Q: Which surface of the target does the binder cover?

A: The target is an antibiotic biosynthesis monooxygenase from Reichenbachiella, possibly just one domain of it. The site is a mostly helical face with a bit of adjoining loop, mixing hydrophobic and charged side chains. Every structure and binding effect discussed here is computed, not measured.

Q: The target sequence is: MNTEIKELVIYTIKEELKMEYQKVQHIVKACLEEMPGYLGVQSYRSCGQDNQLMDWVGWETLAHAKNAQQELEKHPQFALLMQYVADMKFSGHFKN

The starting binder, a 66-residue minibinder, is: SDFEEELREVEALVKEAGLEGNPKLLFLIELIRSVYERTKSPRTKEVAFRELQEVRKEIEEIIASQ

Each change is made to the working design, the best binder so far. What does R43L, in the binder's third helix, do?

A: It comes out behind in the prediction. Neither the starting design nor this one is placed reliably on the target, so contacts cannot explain the cost of swapping a charge for a hydrophobic group.

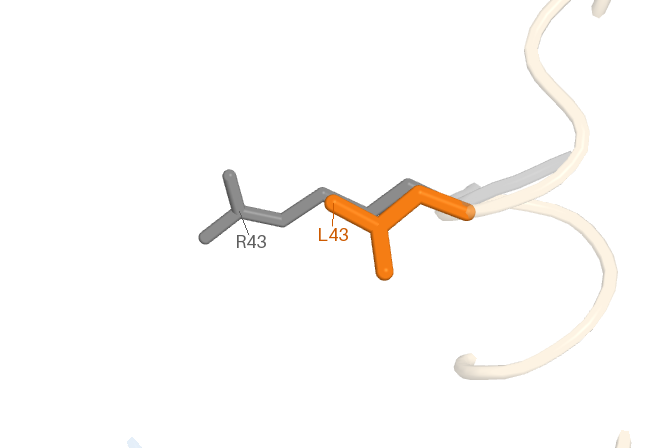
R43L, with the old binder overlaid on the new pose and no target residue near enough to draw; close-ups show the old side chain in gray, the new in orange and target residues in blue. Throughout, dashed lines are the polar contacts of just the one model drawn; the discussion ignores those that don't recur across predictions.

Q: And L28A, in the second helix?

A: That is predicted to be deleterious. Alanine removes most of the side chain, and the binder's position remains uncertain.

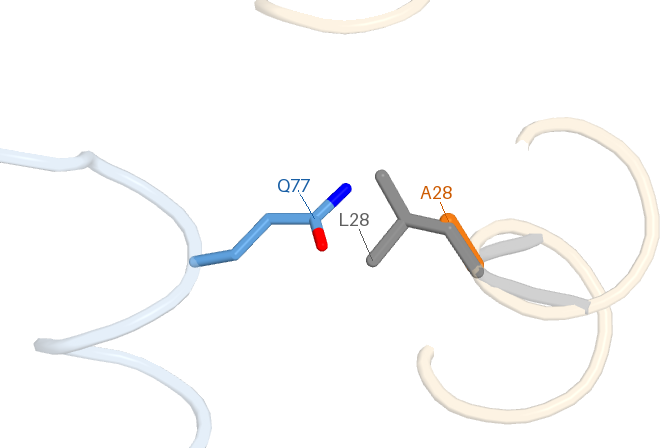
L28A near target Q77, with the old binder overlaid on the new pose.

Q: What about S34L, in the same helix?

A: It scores below the working design. A larger, greasier side chain here does not settle how the binder docks.

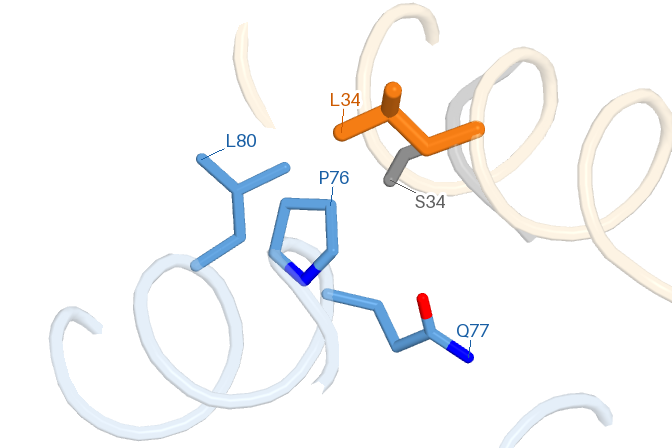
S34L with target P76, Q77 and L80.

Q: How does R43M fare?

A: The prediction puts it behind. Methionine is long and flexible like arginine but uncharged, and again there is no dependable pose to interpret.

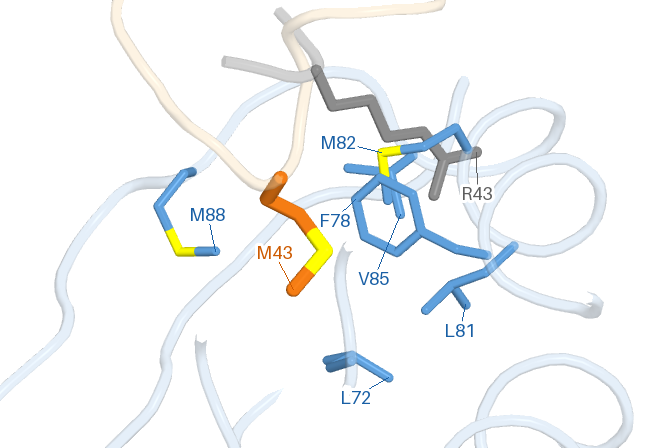
R43M near target F78, L81 and M82, with the old binder overlaid on the new pose.

Q: What happens with F27Y, in the second helix?

A: It is predicted to be deleterious. The ring gains a hydroxyl, but with the docking unresolved, its surroundings are unknown.

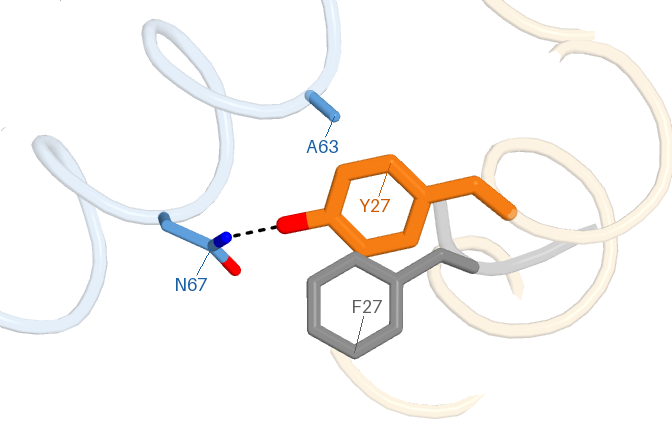
F27Y near target A63 and N67, with the old binder overlaid on the new pose.

Q: And L28I?

A: This design scores below the working design. Isoleucine keeps the size of leucine while branching closer to the backbone, and the placement stays doubtful.

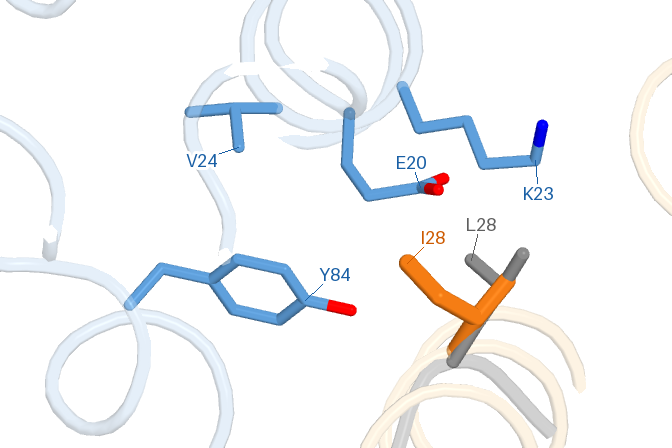
L28I with target E20, K23, V24 and Y84.

Q: What does I32R do in that helix?

A: It comes out behind in the prediction. A charge replaces a hydrophobic side chain, with no trustworthy interface to show why that matters.

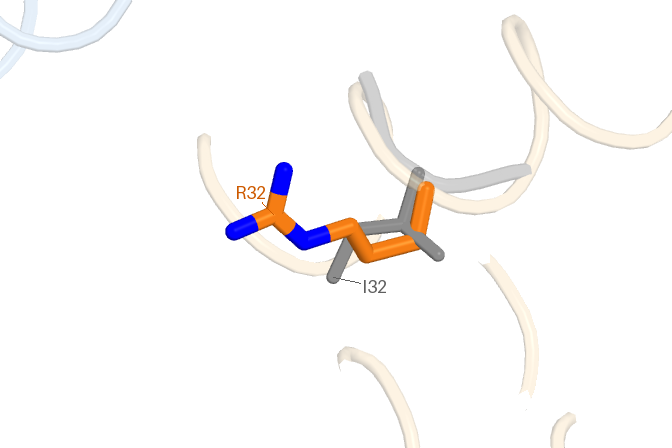
I32R, with the old binder overlaid on the new pose and no target residue near enough to draw.

Q: What about its neighbor, with L31F?

A: It is predicted to stabilize the complex greatly, and becomes the working design. The binder now has a well-defined pose, with its F31 nestled against target V24, I27, Q77, L80 and L81. This largely hydrophobic patch spans two target helices, and the broad ring probably fills it better than leucine can, anchoring the binder.

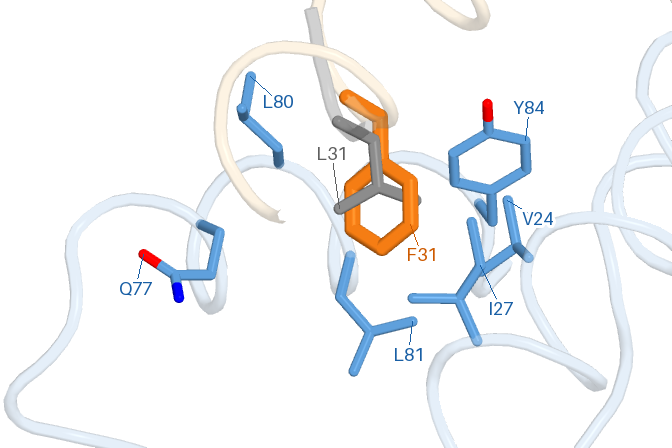
L31F with target V24, I27, Q77, L80, L81 and Y84.

Q: With F31 in place, how does L28V do?

A: It is predicted to destabilize the complex. Valine lies against target E20 and K23, as leucine does, and binder K24 and I32 gain contact with target E20 and I27, respectively. The contacts do not explain the drop, though valine's weaker preference for helices may contribute.

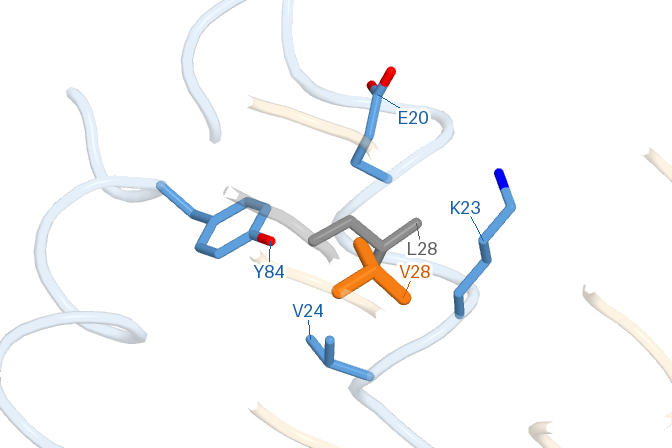
L28V with target E20, K23, V24 and Y84.

Q: And E51D, in the third helix?

A: It falls far behind in the prediction. Binder E51 rests against target K23, H26 and I27 and hydrogen-bonds to H26. With aspartate the pose becomes uncertain. The charge is unchanged, so the shorter reach may be responsible.

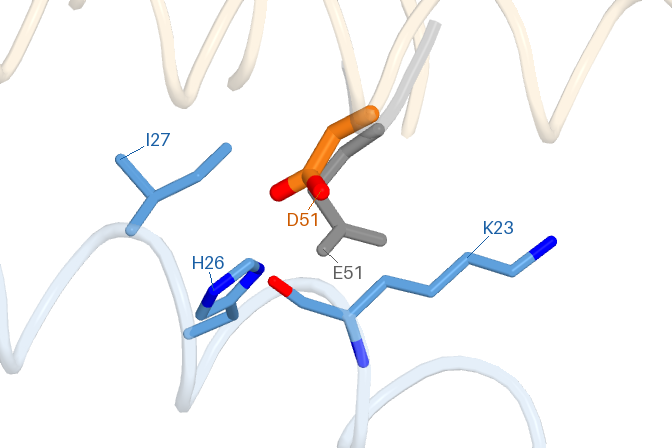
E51D with target K23, H26 and I27.

Q: What about E51R?

A: This is predicted to be strongly deleterious, and the defined pose is lost too. Arginine has ample length but brings a positive charge close to target K23. Together, the two designs suggest that this spot needs both the reach and the acidity of glutamate.

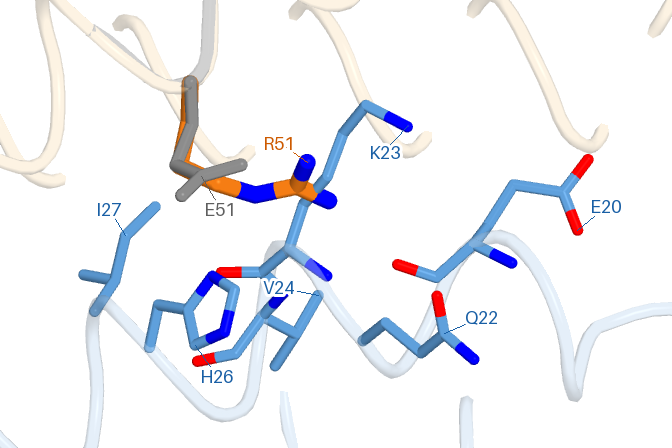
E51R overlaid on the earlier design's pose, with target K23, H26 and I27 among the residues drawn.

Q: How does I32L turn out?

A: It scores far below the working design. Binder I32 only grazes target I27, yet with leucine the docking is no longer reliable. So light a contact does not account for this; the side chain might instead support the binder's own helix packing.

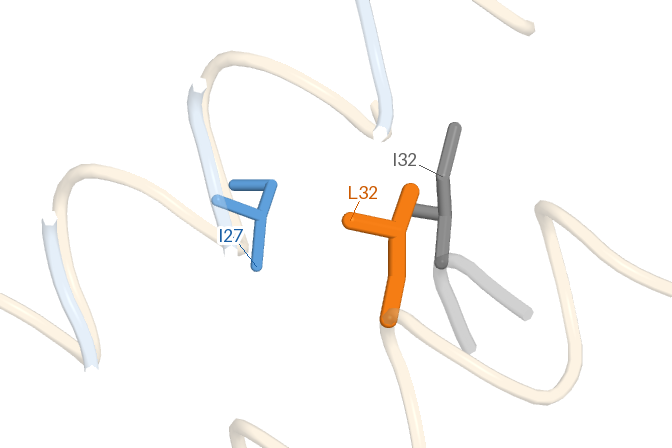
I32L with target I27.

Q: And R38H, further along the second helix?

A: It is predicted to be neutral. Histidine leans on target P76 just as arginine does, and binder K24 picks up target E20. The proline contact apparently does not require a long, charged side chain. The working design keeps R38.

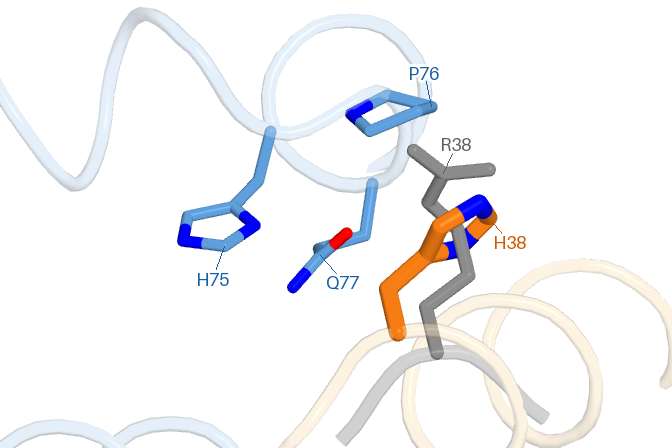
R38H with target H75, P76 and Q77.

Q: What does L28M do?

A: It comes out behind in the prediction. Methionine keeps target E20 and K23 and also reaches V24, while binder S34 meets target Q77. Extra contacts evidently need not mean a better fit, and leucine's less flexible shape may suit the space better.

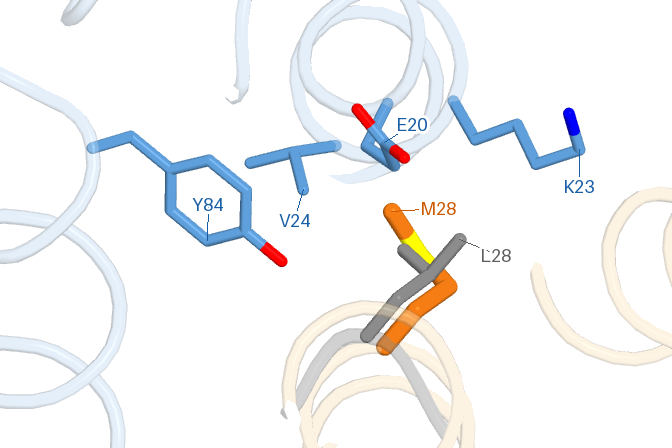
L28M with target E20, K23, V24 and Y84.

Q: What about K24P, early in the second helix?

A: It is predicted to be beneficial and joins L31F in the working design. The lysine touches target E16 and L17 and hydrogen-bonds to the backbone of E16. Proline gives up E16 but keeps L17, which binder F27 now also reaches. Proline is often well tolerated in a helix's first turn, and it may stiffen this end while offering the target's leucine a nonpolar partner.

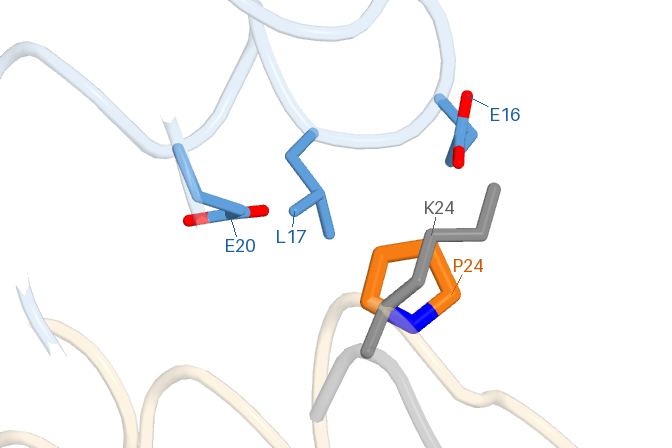
K24P with target E16, L17 and E20.

Q: How does L28V do alongside P24?

A: It is predicted to destabilize the complex severely. Valine keeps target E20 and K23, and its backbone gains a hydrogen bond to target Y84. However, binder F27 loses target L17, binder F31 loses target L81, and binder V35 loses target Q77. The helix seems to shift, loosening more packing than the new bond repays.

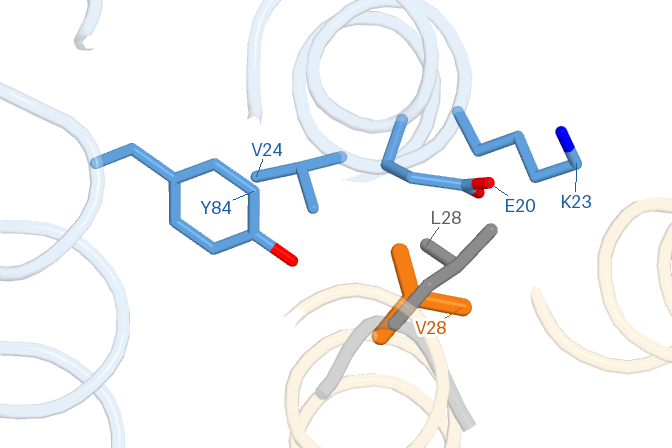
L28V in the P24 design, with target E20, K23, V24 and Y84.

Q: And F27L?

A: It comes out far ahead in the prediction and is carried forward. Leucine keeps the ring's contacts with target L17, Q83 and Y84 but lets go of L80. Binder F31 also loses that target leucine, while binder E30 gains it. Hydrogen bonds appear from the backbone of binder L28 to target Y84, and from binder T44 to the backbone of target A30. The smaller side chain plausibly lets both binder helices seat more comfortably.

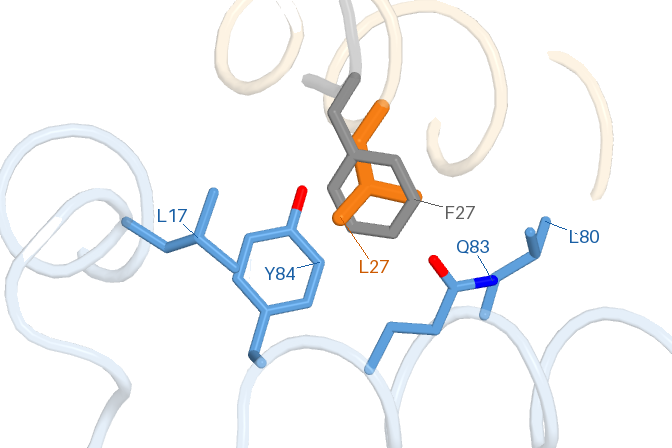
F27L with target L17, L80, Q83 and Y84.

Q: What does T44V, in the third helix, do?

A: It scores level with the working design, which keeps T44. Valine cannot make threonine's hydrogen bond to the backbone of target A30, but it touches both A30 and C31, and binder F31 regains target L80. The added packing may offset the lost bond.

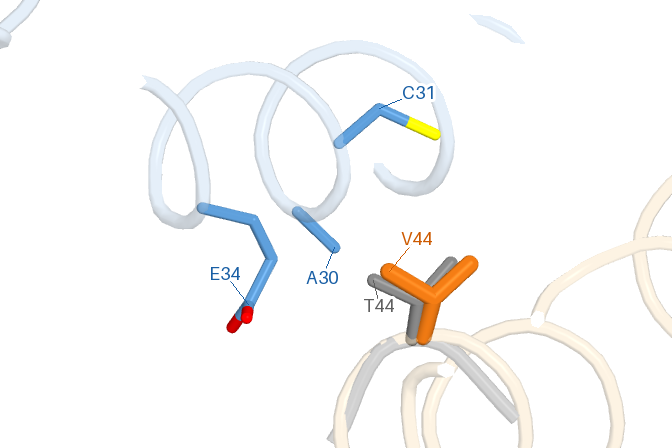
T44V with target A30, C31 and E34.

Q: And R43K?

A: It is predicted to be neutral, so R43 stays. Lysine forms the same salt bridge with target E33, suggesting that either positive side chain serves.

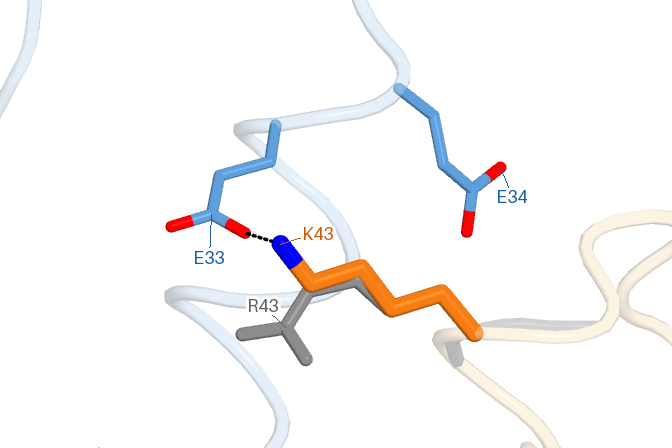
R43K with target E33 and E34.

Q: Which design is best overall?

A: K24P/F27L/L31F, which comes out far ahead of the start in the prediction and has a confidently modelled interface. Its sequence is: SDFEEELREVEALVKEAGLEGNPPLLLLIEFIRSVYERTKSPRTKEVAFRELQEVRKEIEEIIASQ

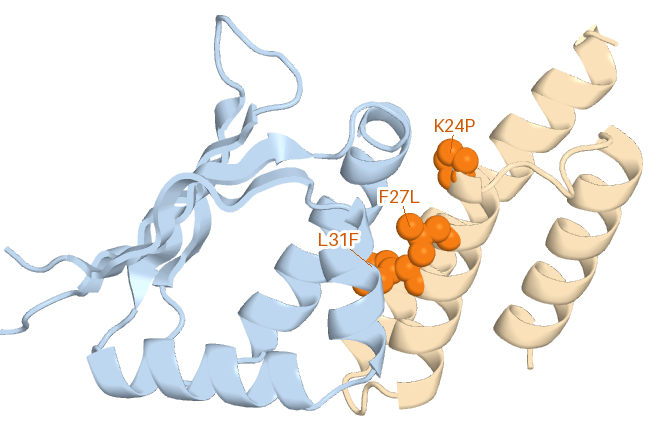
The whole final complex, with the target in pale blue, the binder in pale orange and the side chains that differ from the start as orange spheres.

Q: What does this target want from a binder?

A: The predictions favor an aromatic anchor at binder position 31, against target V24, I27 and L81. They prefer leucine to phenylalanine at binder 27, beside target L17, Q83 and Y84, and proline to lysine at binder 24, beside target L17 and E20. Leucine at binder 28, against target E20 and K23, outranks every replacement tried. On the third helix they favor glutamate at binder 51, which hydrogen-bonds to target H26, while binder E58 pairs with target K23 in the model, though its importance is untested.

The edge of the site is more forgiving in the predictions: arginine or histidine at binder 38, threonine or valine at 44, and arginine or lysine at 43, facing target E33. They argue against shortening the side chain or reversing the charge at binder 51, and against replacing binder L28 or I32, even with a close chemical relative.